# Interface mutations in a nanobody designed against translation initiation factor IF-1

The target is bacterial translation initiation factor IF-1, with the sequence: MEKLTYYQEITFNGKKQKRKKEEVIKMTGKVTKMHSTKNYDVLLENDQEIKAYISGKMSLHNIKLIPGDMVDVEISPFNLTLGRIVFRHK

The starting nanobody, numbered sequentially rather than by an antibody scheme, is: EVQLVESGGGLVQPGGSLTLSCAASGFTFSRNFIAWYRQAPGKKRELVAFISSRGETYYMDSVKGRFTISRDNAKNSVYLQMNSLRAEDTAVYYCAAPGRRPGTMSWGQGTLVTVSS

Every structure and binding outcome described here is a computed prediction, and none comes from measurement.

## CDR1, CDR3 and the start of CDR2

Mutating binder phenylalanine 33 to glutamate, in CDR1, gives a variant that scores below the starting design. The mutation exchanges an aromatic ring for a negative charge, but neither nanobody can be placed reliably on the target, so no contact accounts for the difference. The starting design remains the reference, the best design so far and the parent of the next variant.

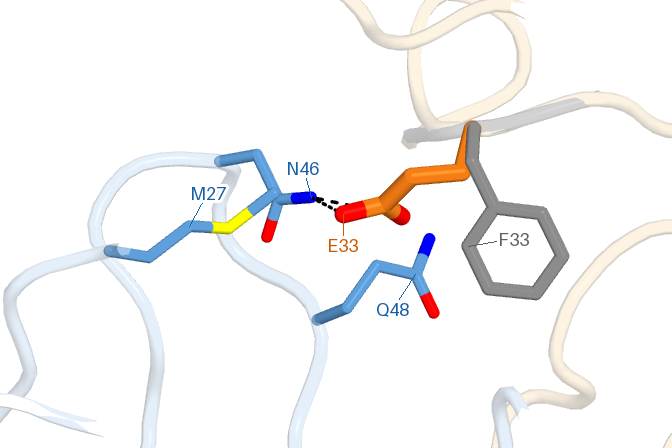
Phenylalanine 33 to glutamate near target Met27, Asn46 and Gln48, with the old binder laid onto the new pose, the old side chain gray, the new one orange and target residues blue. Throughout, dashed lines are the polar contacts of just the one model drawn; a bond that most other predictions lack is treated as absent in the text.

In CDR3, glycine 103 to tryptophan is predicted to be damaging. The smallest residue gives way to the largest, and the nanobody still has no well-defined position from which to read a cause. The mutation is discarded.

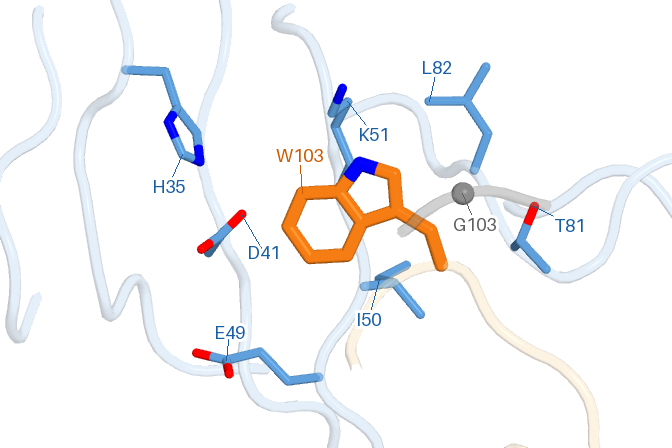
Glycine 103 to tryptophan, with target residues including Asp41, Ile50, Lys51 and Thr81.

Phenylalanine 50 to tyrosine, in CDR2, is predicted to be advantageous, and this variant becomes the reference. A defined complex now emerges, in which the ring of binder Tyr50 rests against target Met1 and Leu80 and the residue hydrogen-bonds to target Asn46. Tyrosine differs from phenylalanine only by a hydroxyl group, so a reasonable inference is that it supplies a directional polar contact while keeping a ring suited to its nonpolar neighbors.

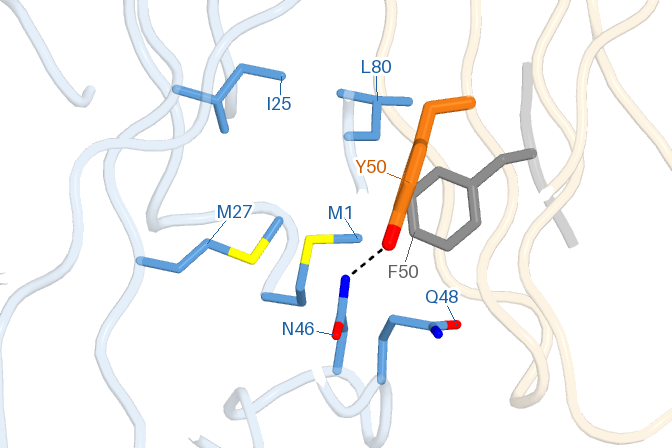
Phenylalanine 50 to tyrosine among target Met1, Ile25, Met27, Asn46, Gln48 and Leu80.

## The CDR2 side chains and the CDR3 loop

The variant with binder arginine 54 to glutamine scores below the reference and is set aside. Arg54 lies against target Asp47, whereas with glutamine the placement of the whole nanobody becomes uncertain. Glutamine can still form hydrogen bonds but is neutral, which suggests that a positive charge matters beside this acidic residue.

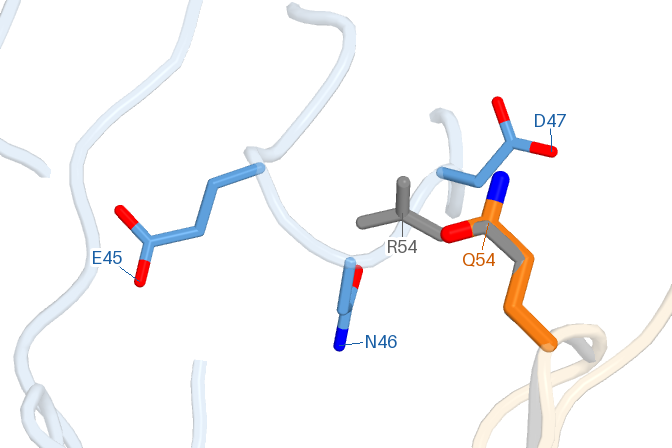
Arginine 54 to glutamine beside target Glu45, Asn46 and Asp47, with the variant laid onto the earlier design's pose.

Glutamate 56 to glutamine is predicted to be tolerated, scoring about level with the reference. Binder Glu56 only grazes target Asn46, and Gln56 makes similarly marginal contact with target Met1 and Asn46. Binder Tyr58 comes to rest on target Ile25, without a net benefit. The charge at position 56 appears to matter little, and the reference keeps its glutamate.

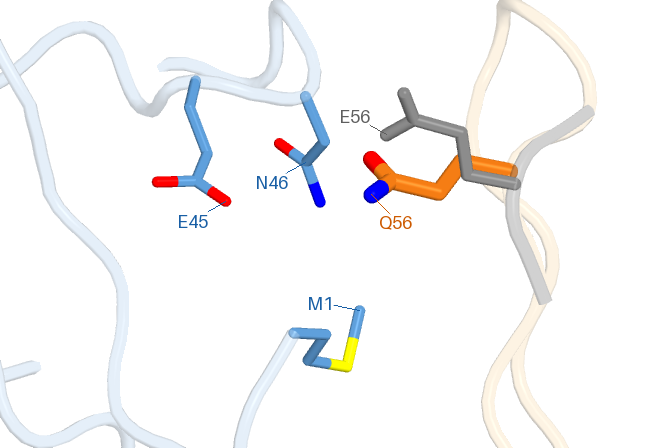
Glutamate 56 to glutamine, shown with target Met1, Glu45 and Asn46.

Changing proline 98 to threonine, in CDR3, is predicted to be damaging. Binder Pro98 sits against target Thr81, and the threonine variant has no dependable binding geometry. Proline offers both a small nonpolar surface and a constrained backbone, and the loss of either could unsettle the loop. Pro98 is retained.

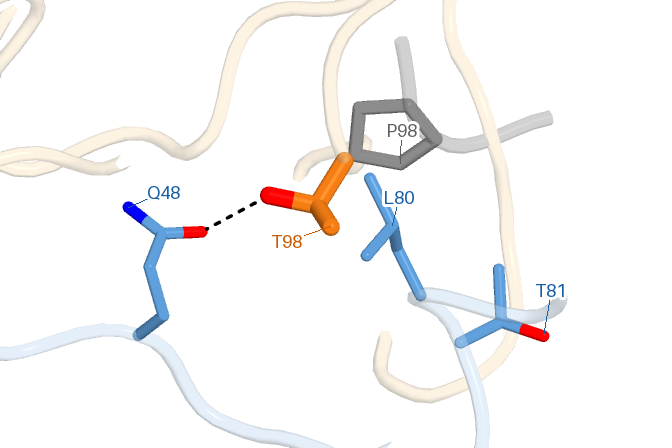
Proline 98 to threonine, shown with target Gln48, Leu80 and Thr81.

With glycine 103 to aspartate, the nanobody scores below the reference. Binder Gly103 forms backbone hydrogen bonds to target Asn79 and Thr81, but with aspartate the complex is no longer reliably modelled. Glycine allows close approach and backbone angles that other residues adopt less readily, and this contact may depend on those properties. The glycine stays.

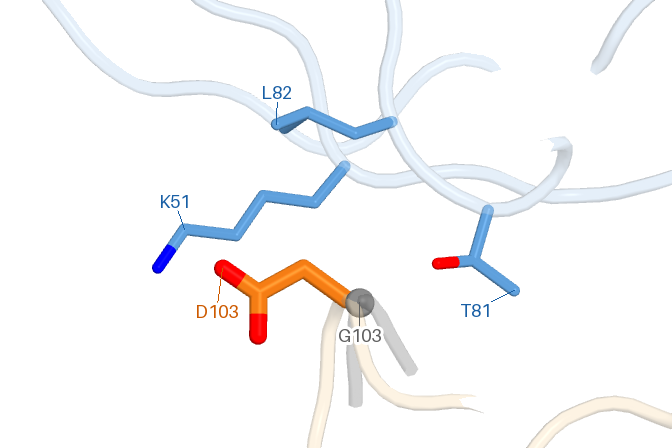
Glycine 103 to aspartate near target Lys51, Thr81 and Leu82.

In CDR2, tyrosine 58 to glutamine is predicted to be damaging and is not kept. Binder Tyr58 has no persistent contact with the target in the reference, yet its replacement leaves the nanobody without a clear orientation. No specific lost contact explains this, although a flexible polar side chain may be a poor substitute for a largely nonpolar ring here.

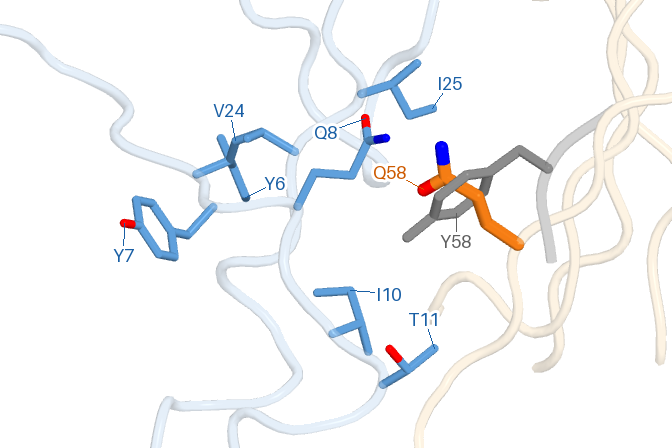
Tyrosine 58 to glutamine, with target residues including Tyr6, Tyr7, Val24 and Ile25.

At the same position, tyrosine 58 to isoleucine scores far above the reference and takes its place. Where the tyrosine found no steady partner, binder Ile58 nestles against target Met1, Lys3 and Ile25. The interface also grows elsewhere, as binder Tyr37 meets target Leu80 and binder Tyr50 reaches target Met27. Since glutamine is also smaller than tyrosine, size alone is an unlikely explanation. The surface seems to prefer a compact, branched hydrocarbon, which may let neighboring side chains settle closer.

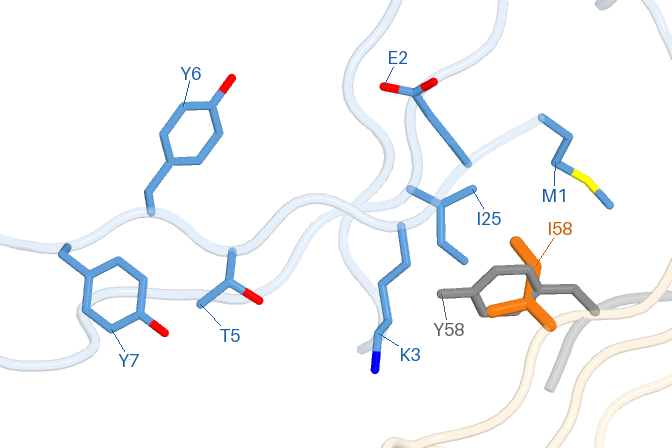
Tyrosine 58 to isoleucine, with target residues including Met1, Glu2, Lys3 and Ile25.

## The edge of CDR1 and the middle of CDR3

Binder alanine 35 to tyrosine is predicted to be severely damaging. Ala35 makes only glancing contact with target Leu80, and the tyrosine variant cannot be positioned with confidence. A light contact need not imply spare room: the large ring probably crowds either the target or the nanobody's own side chains. The reference is unchanged.

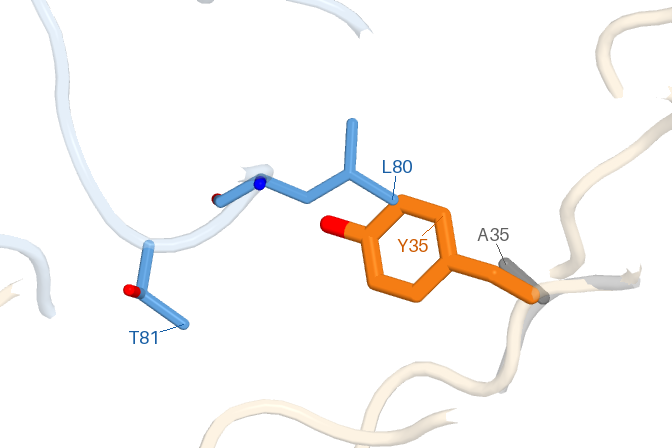
Alanine 35 to tyrosine beside target Leu80 and Thr81, with the variant laid onto the earlier design's pose.

Glycine 103 to tryptophan, now made in a nanobody carrying Tyr50 and Ile58, scores below the reference. The indole lies against target Asp41, Ile50 and Lys51, and the backbone hydrogen bond to target Thr81 survives, but that to target Asn79 does not. The nanobody shifts, bringing its Asp61 against target Thr5. Meanwhile binder Tyr50 leaves target Met1, and hydrogen bonds are lost from binder Asn32 to target Gln48 and from binder Ser53 to the backbone of target Asn46. The added bulk apparently costs more across the interface than it gains locally, and the mutation is dropped.

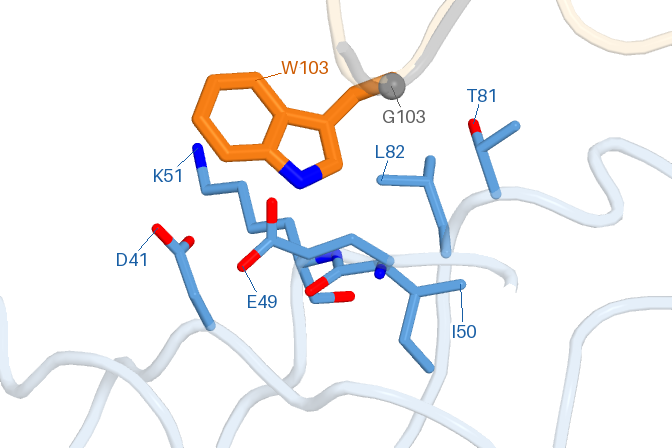
Glycine 103 to tryptophan near target Asp41, Ile50, Lys51 and Thr81, with the old binder laid onto the new pose.

The neighboring mutation, proline 102 to glutamate, is predicted to be damaging. Binder Pro102 leans on target Lys51, and glutamate keeps that contact while adding a salt bridge. Elsewhere, binder Ser53 trades its hydrogen bond to the backbone of target Asn46 for one to target Gln48, and binder Arg54 and Glu56 gain packing against target Asp47 and Asn46, respectively. However, binder Asn32 loses its bond to target Gln48, and binder Tyr50 parts from target Met1. The salt bridge seems not to repay this rearrangement or the loss of proline's rigidity, and Pro102 remains.

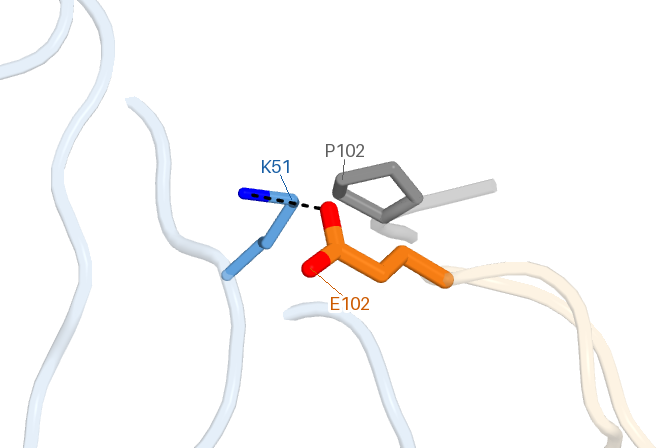
Proline 102 to glutamate beside target Lys51.

## CDR2 and CDR3 near charged target residues

Binder tyrosine 59 to glutamate scores above the reference and is carried forward. Tyr59 makes a backbone hydrogen bond to target Lys3, whereas Glu59 merely brushes that residue, and binder Glu56 loses its packing against target Met1. These contacts do not explain the improvement. A longer-range attraction between the glutamate and the lysine is conceivable, but no salt bridge between them is modelled.

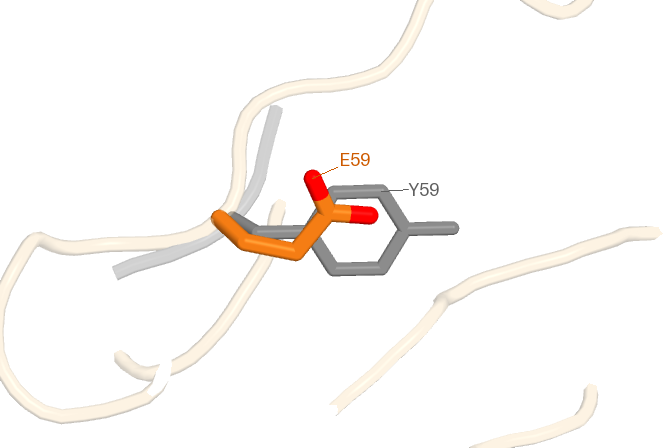
Tyrosine 59 to glutamate, with no target residue close enough to be drawn.

Mutating arginine 54 to glycine puts the variant far below the reference, and it is rejected. In the current reference, binder Arg54 forms a salt bridge with target Asp47 and a hydrogen bond to the backbone of target Glu45. Glycine keeps no lasting contact with the target, and binder Ser52 also comes away from target Asn46. Together with the glutamine variant, this suggests that a long, positively charged side chain holds this part of CDR2 in place.

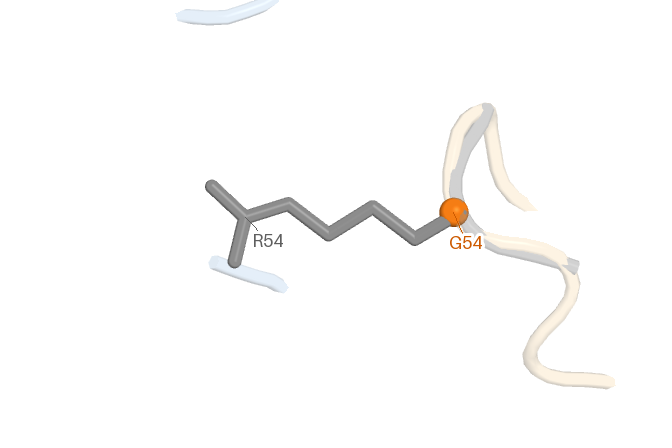
Arginine 54 to glycine, with the old binder laid onto the new pose and no target residue near enough to be drawn.

Arginine 54 to lysine is predicted to be tolerated, with no clear change in either direction. Binder Lys54 reproduces both the salt bridge with target Asp47 and the hydrogen bond to the backbone of target Glu45, and it also lies against target Asn46. The position therefore seems to need charge and reach more than arginine's particular guanidinium group. As lysine offers no advantage, Arg54 is kept.

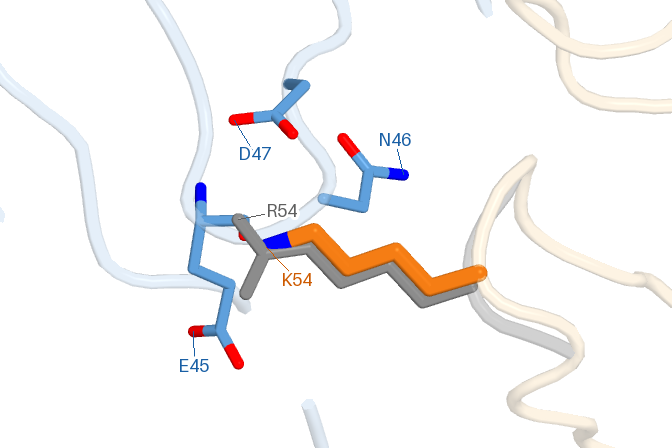
Arginine 54 to lysine beside target Glu45, Asn46 and Asp47.

In CDR3, proline 102 to aspartate is predicted to be strongly damaging. Binder Pro102 only skims target Lys51 in this reference, and Asp102 instead makes faint contact with target Glu49 as the nanobody moves. Binder Phe33 loses its backbone hydrogen bond to target Gln48 and its packing against target Thr81, while binder Ser52 separates from target Asn46. Both acidic replacements thus disturb contacts in other loops, consistent with a role for the proline in shaping CDR3. The reference stands.

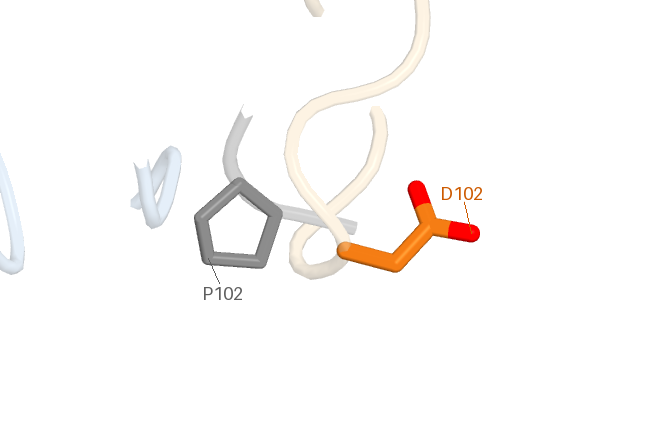
Proline 102 to aspartate, with the old binder laid onto the new pose and no target residue within drawing distance.

The variant carrying threonine 57 to valine scores about the same as the reference. The two binder side chains are similar in shape, and each only lightly touches target Met1. Exchanging a hydroxyl for a methyl group appears to matter little at so marginal a contact, and the mutation is not adopted.

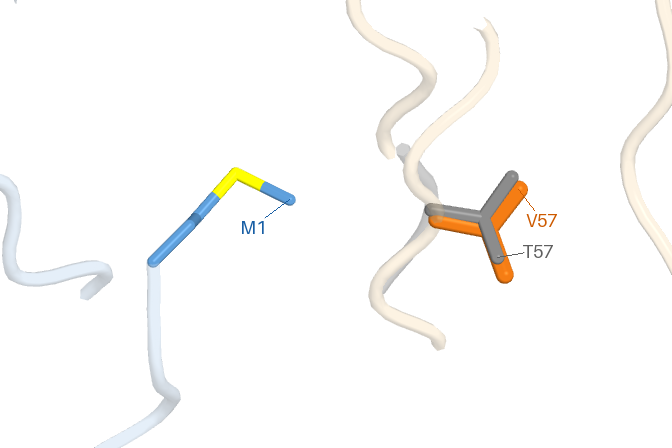
Threonine 57 to valine beside target Met1.

## The center of CDR1

Binder phenylalanine 33 to tyrosine is predicted to be damaging. Phe33 fits against target Gln48, Leu80 and Thr81 and forms a backbone hydrogen bond to that glutamine. Tyrosine preserves only the packing with target Gln48 and Leu80. In the binder framework, Lys44 and Met60 gain contact with target Phe78 and Pro77, respectively, but binder Leu47 leaves target Leu80. Backbone hydrogen bonds also disappear from binder Gly103 to target Asn79 and from binder Thr104 to target Thr81. The hydroxyl that helps at position 50 seems hard to accommodate here, and Phe33 is retained.

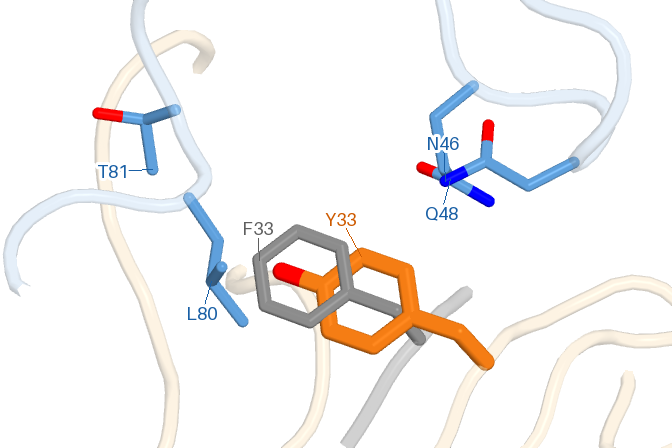
Phenylalanine 33 to tyrosine among target Asn46, Gln48, Leu80 and Thr81.

Binder isoleucine 34 to methionine is predicted to be advantageous, and the variant becomes the reference. Neither residue has a sustained contact with the target, and the only change elsewhere is that binder Leu47 no longer rests on target Pro77. The contacts leave the gain unexplained. This position usually faces into a nanobody's core, so an indirect effect on CDR1 is possible.

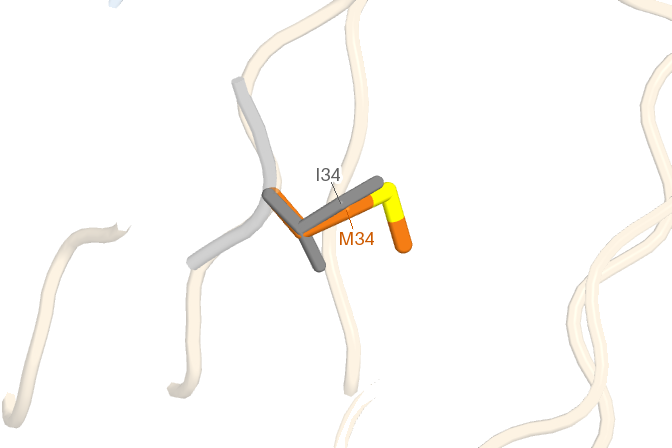
Isoleucine 34 to methionine, with no target residue close enough to appear.

## The interface as a whole

The best design combines phenylalanine 50 to tyrosine, tyrosine 58 to isoleucine, tyrosine 59 to glutamate and isoleucine 34 to methionine. It scores far above the starting nanobody, and its interface is predicted with confidence.

Its sequence is: EVQLVESGGGLVQPGGSLTLSCAASGFTFSRNFMAWYRQAPGKKRELVAYISSRGETIEMDSVKGRFTISRDNAKNSVYLQMNSLRAEDTAVYYCAAPGRRPGTMSWGQGTLVTVSS

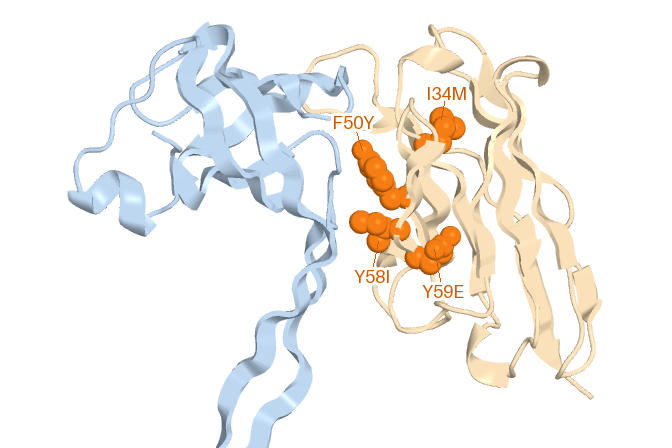
The whole final complex, with the target pale blue, the binder pale orange and the side chains that differ from the start as orange spheres.

The predictions favor a binder that covers the nonpolar side chains of target Met1, Ile25, Met27 and Leu80. Binder position 50 is best served, among the residues compared, by a tyrosine that spans them and hydrogen-bonds to target Asn46. Binder position 58 favors a branched aliphatic side chain, and position 33 a plain phenyl ring against target Gln48, Leu80 and Thr81. Binder Tyr37, Leu47 and Met105 also surround target Leu80, while binder Met60 meets target Ile25 and binder Asp61 forms salt bridges with target Lys3 and Lys20, although no variant tests these residues.

Around this surface, the predictions favor arginine or lysine at binder position 54, facing target Asp47. In CDR3 they favor Pro98, Pro102 and Gly103, with the loop's backbone hydrogen-bonded to target Asn79 and Thr81. Binder Glu59 and Met34 are preferred for reasons the contacts do not reveal, and positions 56 and 57 accept the conservative mutations tried. The binder changes to avoid, on these predictions, are bulk at position 35, bulk or negative charge at 103, an acidic residue at 102, threonine at 98, added polarity at 33, glutamine at 58 and loss of the positive charge at 54.